The target was an SRPBCC domain-containing protein from an unclassified Paraflavitalea: MTSSPVIIETKLNAPAEAVWSAITDKDKMKQWYFEVPEFKLEVGFEFKYIGEDQGKKYPTSCKILDVVPGRKLVHTWSFDEFPHETIVTFELFPQGDQTLLRLTHEGLDKMPAQYPASVSANSHREGWTQILGTFLKEYLAKQPA

The starting design was a 63-residue minibinder: SKEPMTPLAAFIAARMFYILRAARRRPLGNMSPERYERLERAMREFLSRYMTEEEIDARLARQ

Here is the predicted structure of the unmutated complex.
């Protein structure tokens, strides 16, 4: 049966091509998102998103599962410190000069119960809301049309 | 009590402190007082499980 995923939808004042580039180009991701040492948009490619604060690194291990160019990116998501494979899906829905972005994060409801609350589904919902609704939105607003 | 840092929380903390400290220094980034207040409130709410108000205050005061 289906899990109870985290779902975040945000309307972005940018065309879908610009949004797609922002989430798949490692040089653009550095400007608004995690550091990604290596990134190739290929099914099966393994990569890490690196969170960093006060000199300490917090890697998330990922593998690309599916790509629909310009529209959909699916990858696994597992914190190196708290391993538990989950699935993140980015979907882009063009709306003229704007884009609806939907992030769906599956598997968080099966997080081991002994893991801290900071890796919970609710913590991921709170984090994704800030990252997509604030940082991505502001990054795209600063880009030339 | 404080929770362990995660990749999401570490990223958000680093970005929020950078943005808010930069807004205090102006002149190159112009953020309205209303937007600054909203971002600081959001930051404090999000980070409350990871650090104390005193730690947040100390990091915001760094220059």
């Amino acid at each position: 049966m289906t899990s109870s995923p985290v779902i975040i939808e945000t309307k972005l004042n940018a065309p879908a091509e610009a949004v797609w580039s922002a989430i798949t180009d490692k040089d653009k991701m550095k400007q608004w998102y995690f550091e990604v040492p290596e990134f190739k948009l290929e099914v099966g490619f393994e990569f890490k998103y690196i969170g960093e604060d006060q000199g300490k690194k917090y890697p998330t291990s990922c593998k690309i599962l599916d790509v629909v160019p310009g529209r959909k990116l699916v990858h696994t998501w597992s914190f190196d410190e708290f391993p538990h494979e989950t699935i993140v899906t980015f979907e882009l829905f063009p709306q003229g000069d704007q884009t609806l972005l939907r992030l769906t994060h599956e598997g968080l409801d099966k997080m081991p119960a002994q893991y801290p609350a900071s890796v919970s589904a609710n913590s991921h919902r709170e984090g994704w809301t800030q990252i997509l609704g604030t940082f991505l939105k502001e990054y795209l607003a600063k880009q030339p049309a | 009590s404080k929770e362990p840092m995660t990749p999401l929380a570490a990223f958000i903390a680093a970005r929020m402190f950078y943005i808010l400290r930069a807004a205090r220094r102006r002149p190159l980034g112009n953020m309205s007082p209303e937007r600054y207040e909203r971002l600081e409130r959001a930051m404090r709410e999000f980070l409350s499980r990871y650090m104390t108000e005193e730690e947040i205050d100390a990091r915001l005061a760094r220059q």

The target's site combined an aromatic pocket (Phe34, Trp77, Phe79, His124, Trp128) with a hydrophobic patch (Trp32, Ile131, Phe135) and several acidic residues (Asp53, Glu126, Glu138). The binder laid helix 1 against the nonpolar surfaces, with further contacts from its N-terminal loop and helices 2 and 3. All structures and outcomes here were computed, not measured. Each variant was made from the best design so far, called the reference.

The first variant was Leu8Pro + Phe11Tyr + Phe46Tyr. In helix 1, Leu8 had occupied the aromatic pocket and Phe11 had spanned target Phe34 and the hydrophobic patch; Phe46, in helix 2, had covered target Glu126 and Gly127. The swaps weakened predicted affinity. No reliable placement emerged, but proline may have distorted helix 1 and underfilled the pocket.

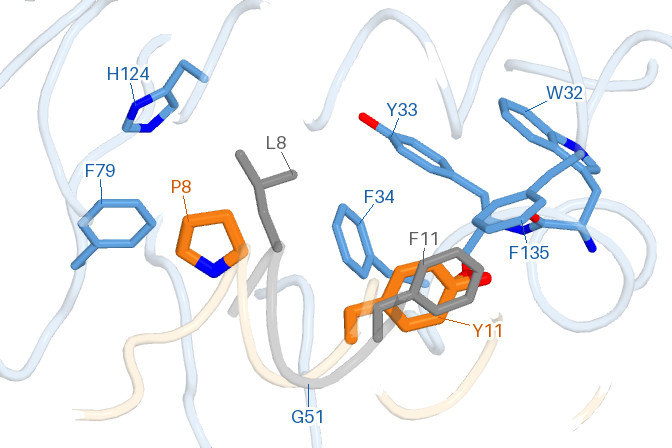
Phe11Tyr and Leu8Pro near target Trp32, Phe34 and His124, with old side chains gray, new ones orange and target residues blue. These views use one predicted model apiece and draw its polar contacts as dashes; the discussion ignores those that don't recur across predictions.

Ala10Gly + Ala14Leu + Arg62Lys changed helix 1 alanines that had touched target Tyr58 and Asp53, respectively, and a tail arginine hydrogen-bonded to target Gln54. Modelled engagement with the target faded sharply. The binder's position became uncertain; glycine may have loosened the helix, or leucine crowded the target strand.

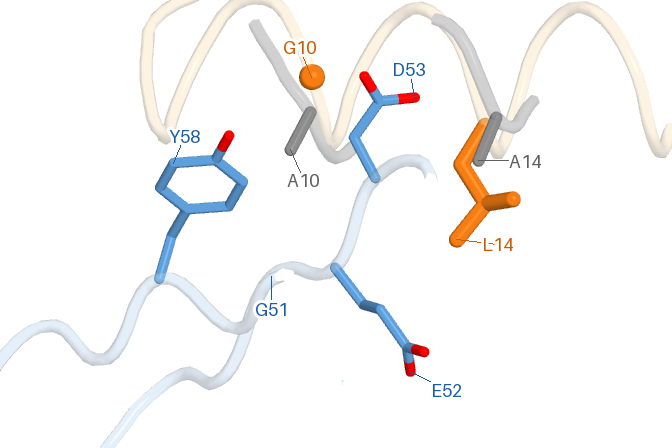
Ala10Gly and Ala14Leu near target Glu52, Asp53 and Tyr58.

In Arg49Gln + Tyr50Asp + Arg59Gln, the old arginines of helices 2 and 3 had formed salt bridges with target Glu126 and Asp53, while Tyr50 had met target Ser118. Against the reference, predicted binding was judged far worse. No dependable complex resulted, plausibly because positive charge was removed and negative charge added beside acidic target residues.

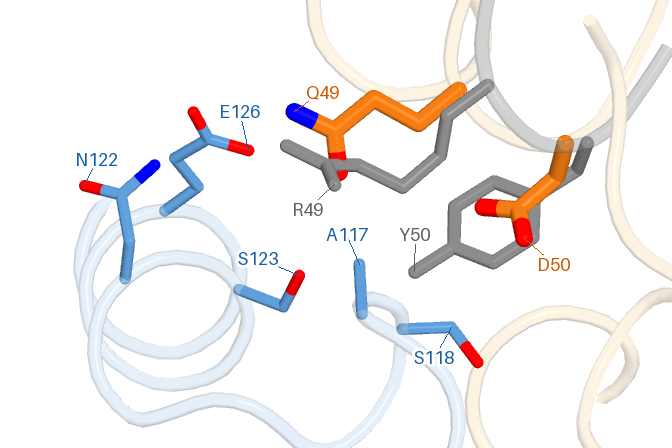
Arg49Gln and Tyr50Asp, overlaid on the earlier pose, near target Ser118 and Glu126.

Leu8Phe + Phe11Met + Ala14Val altered helix 1 residues that had faced the target's pocket, hydrophobic patch and Asp53, respectively. Following these swaps, the complex showed greatly improved computed binding, and this variant became the reference. Phe8 kept leucine's contacts and added target Phe79 and Gly127. Met11 turned toward target strand residues Tyr49, Gly51, Thr60 and Trp77, and Val14 met target Glu52. The larger ring probably filled the pocket better while flexible methionine fitted beside it, although no swap was tested alone.

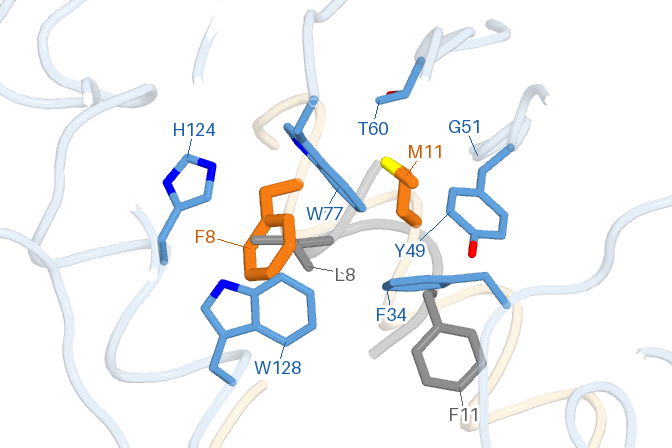
Phe11Met and Leu8Phe near target Phe34, Tyr49, Trp77 and Trp128.

Pro7Gly + Leu39Tyr replaced a loop proline that had rested on target Tyr58, Phe79, Phe82 and Val119, and a helix 2 leucine lying against target Thr134, Phe135 and Glu138. Binding was expected to fall far below that of the reference. Gly7 only grazed the target, and Tyr39 lost target Thr134. The tyrosine may have fitted poorly, but the two effects could not be separated here.

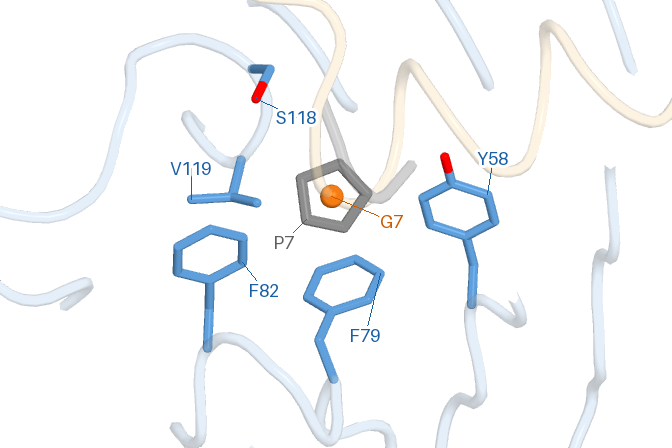
Pro7Gly near target Tyr58, Phe79 and Phe82.

Arg15Lys + Leu39Tyr paired the same leucine swap with one in helix 1, where Arg15 had hydrogen-bonded to the backbone of target Lys30 and Tyr33 and formed a salt bridge with target Glu35. Predicted affinity weakened greatly. The binder shifted, Lys15 lay against target Trp32, Tyr33 and Phe135 without those polar bonds, and Tyr39 made scant contact. The bulkier ring may have displaced helix 2.

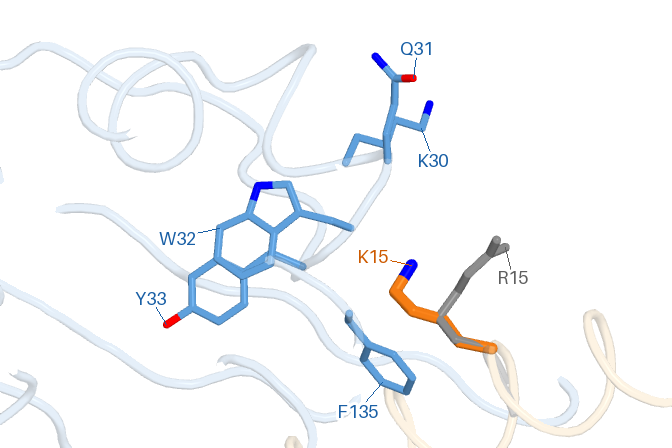
Arg15Lys, with the old binder overlaid on the new pose, near target Trp32, Tyr33 and Phe135.

Ile12Val + Arg15Lys + Ala42Pro repeated the lysine swap and changed Ile12, which had touched target Phe34 and Gly127, and Ala42, which had touched target Thr134. Modelled engagement dropped steeply. Val12 moved to target Ile131 and Phe135, Lys15 kept the backbone bond to target Lys30, and Pro42 only brushed target Gln130. Proline, which cannot donate a backbone hydrogen bond, may have disrupted helix 2.

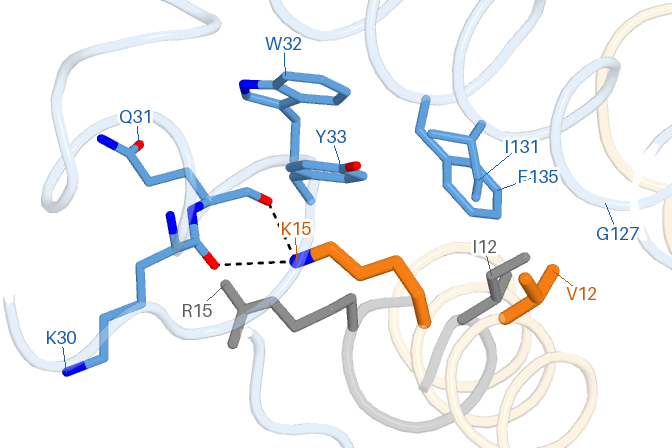
Arg15Lys and Ile12Val near target Lys30, Ile131 and Phe135.

Phe8Asp + Met11Ser + Arg49His replaced the side chains in the target's pocket and on its strands, plus the partner of target Glu126. Compared with the reference, computed binding was far worse. The binder could not be placed reliably; burying a charge and a small polar group among aromatic rings was probably costly.

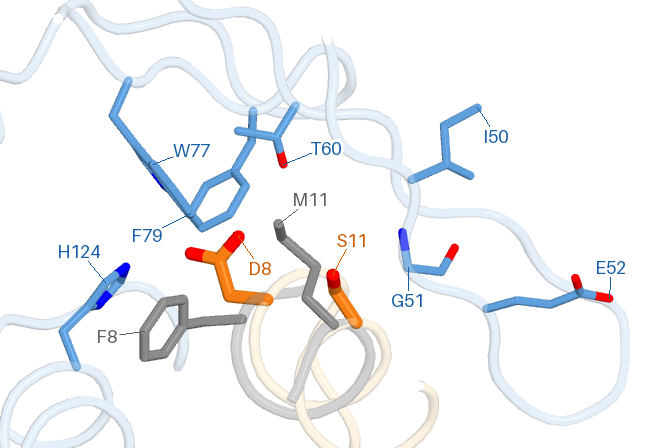
Phe8Asp and Met11Ser, overlaid on the earlier pose, near target Thr60, Trp77 and Phe79.

In Ile12Val + Tyr18Glu + Leu39Tyr, Ile12 had met target Phe34 and Gly127, Tyr18 of helix 1 had skimmed target Lys30, and Leu39 had lain against target Phe135 and its neighbors. After these swaps, the complex showed impaired predicted binding. Val12 traded target Gly127 for Ile131, Glu18 found no lasting partner, and Tyr39 retained leucine's contacts. Binder Met11 lost target Tyr49 and Gly51, but no single cause stood out.

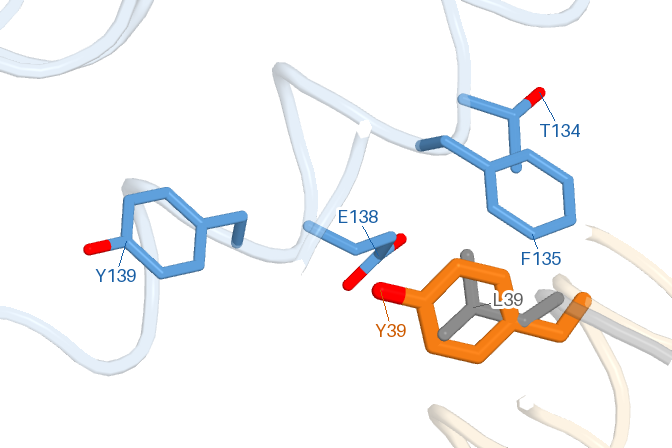
Leu39Tyr near target Thr134, Phe135 and Glu138.

Met5Arg + Arg15Lys changed a loop methionine that had touched target Asp53 and the arginine paired with target Glu35. Binding was expected to decrease relative to the reference. Arg5 formed a salt bridge with target Asp53 and touched target Tyr58, but the binder moved and Lys15 met only target Phe135. The new bridge may have drawn the binder into a poorer position.

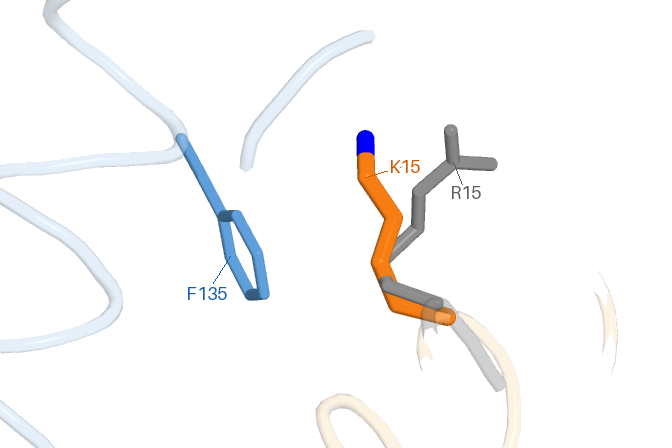
Arg15Lys, with the old binder overlaid on the new pose, near target Phe135.

In Ile19Val + Arg35Gln + Met51Tyr, Ile19 of helix 1 had contacted target Gln31, Trp32 and Phe135, Arg35 of helix 2 had reached target Glu138, Ala141 and Lys142, and loop residue Met51 had grazed target Asp53. The swaps sharply reduced predicted affinity. In a shifted complex, Tyr51 hydrogen-bonded to target Asp53, but Val19 and Gln35 made no persistent contact, perhaps because the shorter side chains reached the target less easily.

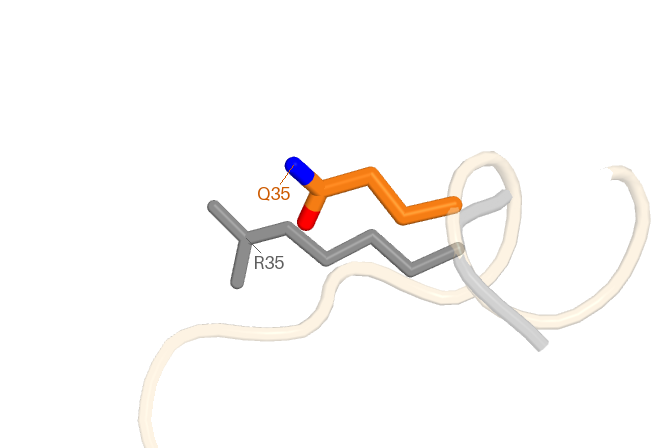
Arg35Gln, with the old binder overlaid on the new pose and no target residue close enough to draw.

Arg15Lys + Ala42Pro again replaced the arginine bonded to the target backbone and the alanine against target Thr134. Computed engagement fell markedly. The binder repositioned, leaving Lys15 on target Trp32 and Phe135 and Pro42 without a stable partner. Distortion of helix 2 was again plausible, although proline had not been separated from lysine.

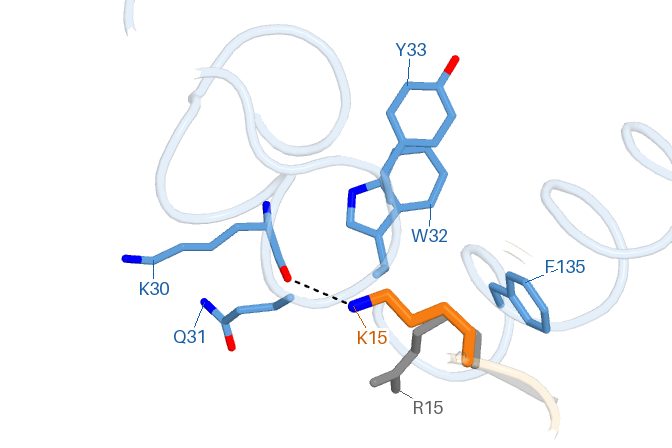
Arg15Lys, with the old binder overlaid on the new pose, near target Lys30, Trp32 and Phe135.

In Met16Phe + Arg35Gln + Leu39Ala, Met16 of helix 1 had touched target Phe135, and both helix 2 residues had contacted target Glu138. Predicted binding was judged far poorer than the reference's. Phe16 added target Gln130, but Gln35 and Ala39 both disengaged, suggesting that this part of helix 2 had lost its hold.

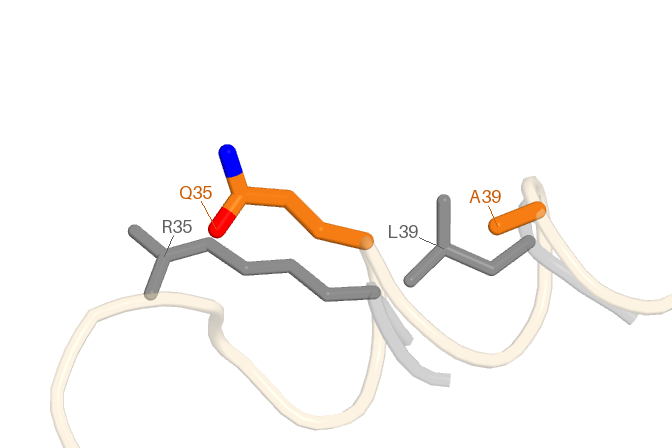
Arg35Gln and Leu39Ala, with the old binder overlaid on the new pose and no target residue near enough to draw.

Pro7His + Leu39Val + Arg59Ala replaced the proline on target Tyr58 and Phe79, the leucine on target Thr134 and Phe135, and the arginine paired with target Asp53. Following the swaps, modelled binding was impaired. His7 kept proline's contacts, adding target Glu81 and a backbone bond to target Ser118. Val39 lost target Thr134 and Ala59 lost the salt bridge, which together probably outweighed those gains.

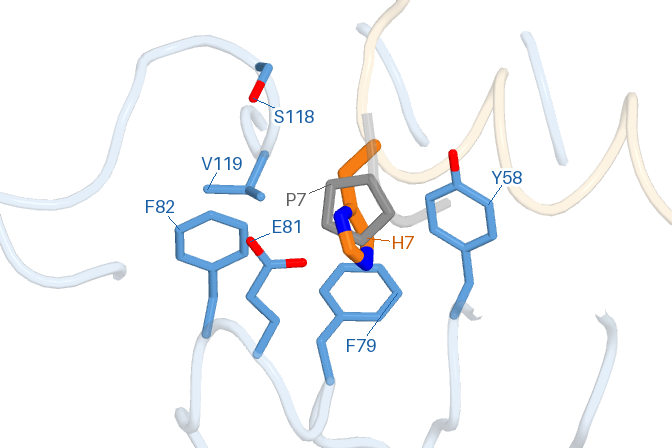
Pro7His near target Tyr58, Glu81 and Ser118.

Pro7Lys + Phe46Tyr + Arg49His changed the same proline and two helix 2 residues that had engaged target Glu126, by packing and by charge, respectively. Binding was expected to drop below the reference's. Lys7 paired with target Glu81 but approached target Lys56, Tyr46 kept the old ring's contacts, and His49 scarcely reached target Glu126. Repulsion between the lysines and loss of the arginine's bridge were both plausible costs.

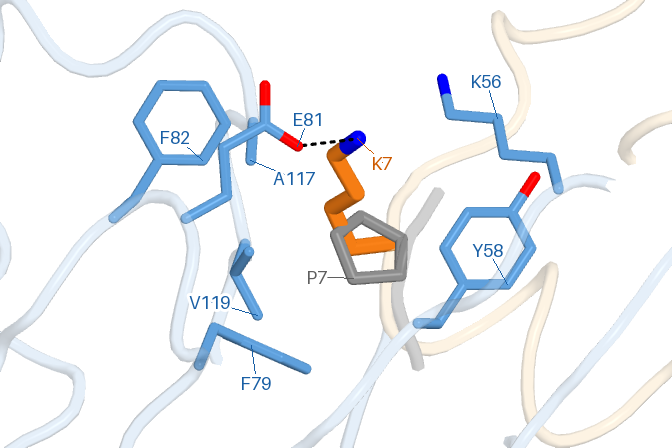
Pro7Lys near target Lys56, Tyr58 and Glu81.

Met16Phe + Arg35Gln + Leu39Tyr revisited the residues that had gathered around target Phe135 and Glu138. The combination lowered predicted affinity. Phe16 added target Thr134 and Tyr39 preserved leucine's contacts, while Gln35 hydrogen-bonded to target Glu138 but lost target Ala141 and Lys142. A neutral amide probably complemented this acidic spot less well than arginine.

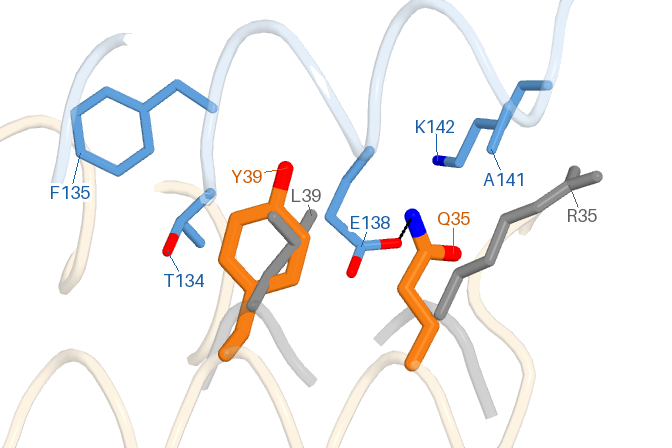
Leu39Tyr and Arg35Gln near target Thr134, Phe135 and Glu138.

In Met16Ile + Met43Ile + Phe46Trp, Met16 had rested on target Phe135, which Met43 of helix 2 had only brushed, and Phe46 had covered target Glu126, Gly127 and Gln130. Modelled engagement declined steeply. Ile16 kept its contact, Ile43 had no steady one, and Trp46 hydrogen-bonded to target Glu126 but left target Gly127. Binder Met11 also lost target Trp77. The larger ring or the branched isoleucines may have disturbed how the helices sat.

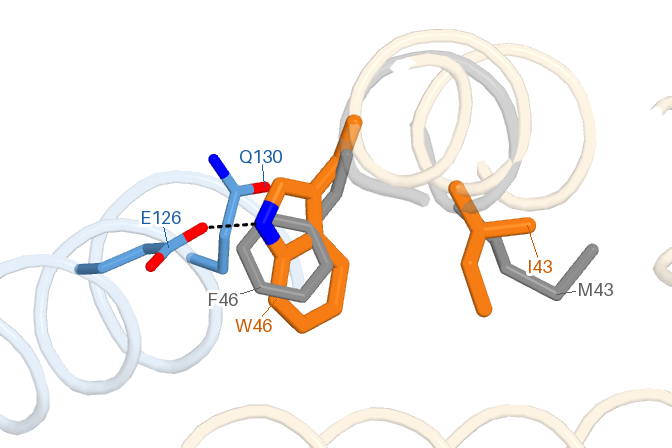
Phe46Trp and Met43Ile, with the old binder overlaid on the new pose, near target Glu126 and Gln130.

Pro7Gly + Arg15Lys replaced the proline on target Tyr58, Phe79 and Phe82 and the arginine bonded to target Lys30, Tyr33 and Glu35. Against the reference, predicted binding was judged better, and both swaps were kept. Gly7 made only glancing contact, but neighboring Thr6 gained hydrogen bonds to target Glu81 and Ser118 and touched target Phe82. Lys15 lost the salt bridge yet retained both backbone bonds and lay against target Trp32 and Tyr33. Glycine may have let the loop resettle. The earlier losses involving these swaps therefore may have come from their companions (Leu39Tyr, Ala42Pro, Met5Arg), unless the two helped only together.

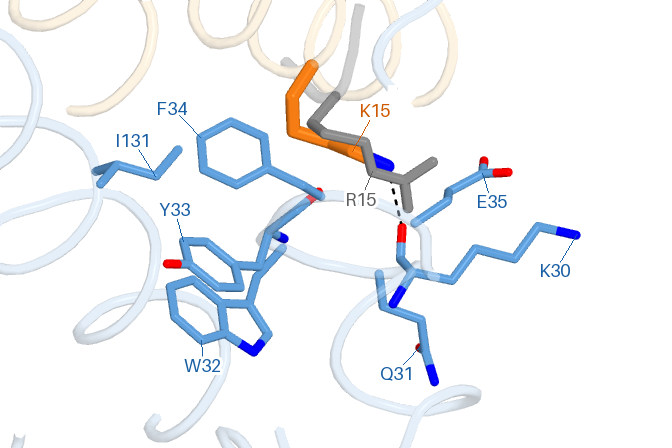
Arg15Lys near target Lys30, Trp32, Tyr33 and Glu35.

The best design overall carried Pro7Gly + Leu8Phe + Phe11Met + Ala14Val + Arg15Lys, had a confidently modelled interface, and was predicted to bind far better than the start: SKEPMTGFAAMIAVKMFYILRAARRRPLGNMSPERYERLERAMREFLSRYMTEEEIDARLARQ

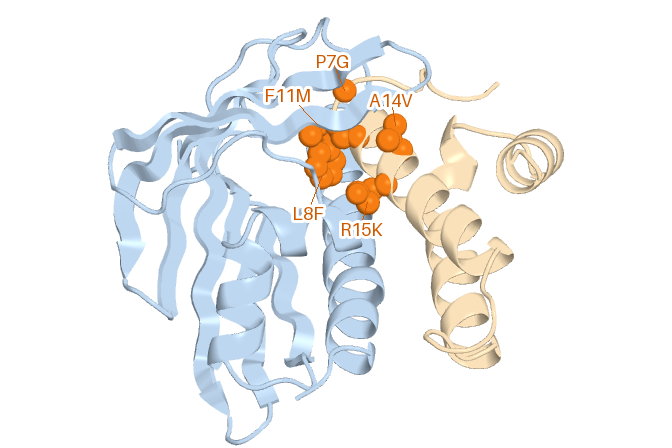
The final complex, with the target pale blue, the binder pale orange and side chains differing from the start as orange spheres.

Overall, the predictions favored a nonpolar face on binder helix 1: an aromatic ring at position 8 for the pocket, a flexible hydrophobic chain at 11 for the strands, and valine at 14, all introduced together. Binder Ile12, Met16 and Ile19 covered the hydrophobic patch. Glycine at 7 was favored in combination with lysine at 15, which donated hydrogen bonds to the target backbone. On the other helices, the preferred design kept Leu39 against target Thr134 and Phe135, Phe46 over target Gly127, and arginines at 35, 49 and 59 opposite target Glu138, Glu126 and Asp53.

The predictions disfavored variants with proline at helical positions 8 or 42, polar residues at 8 and 11, larger or smaller replacements for Leu39 or Phe46, or loss of those three arginines. Because every variant combined swaps, these preferences remained inferences for individual positions, and a new hydrogen bond or salt bridge often failed to improve predicted binding when existing contacts were lost.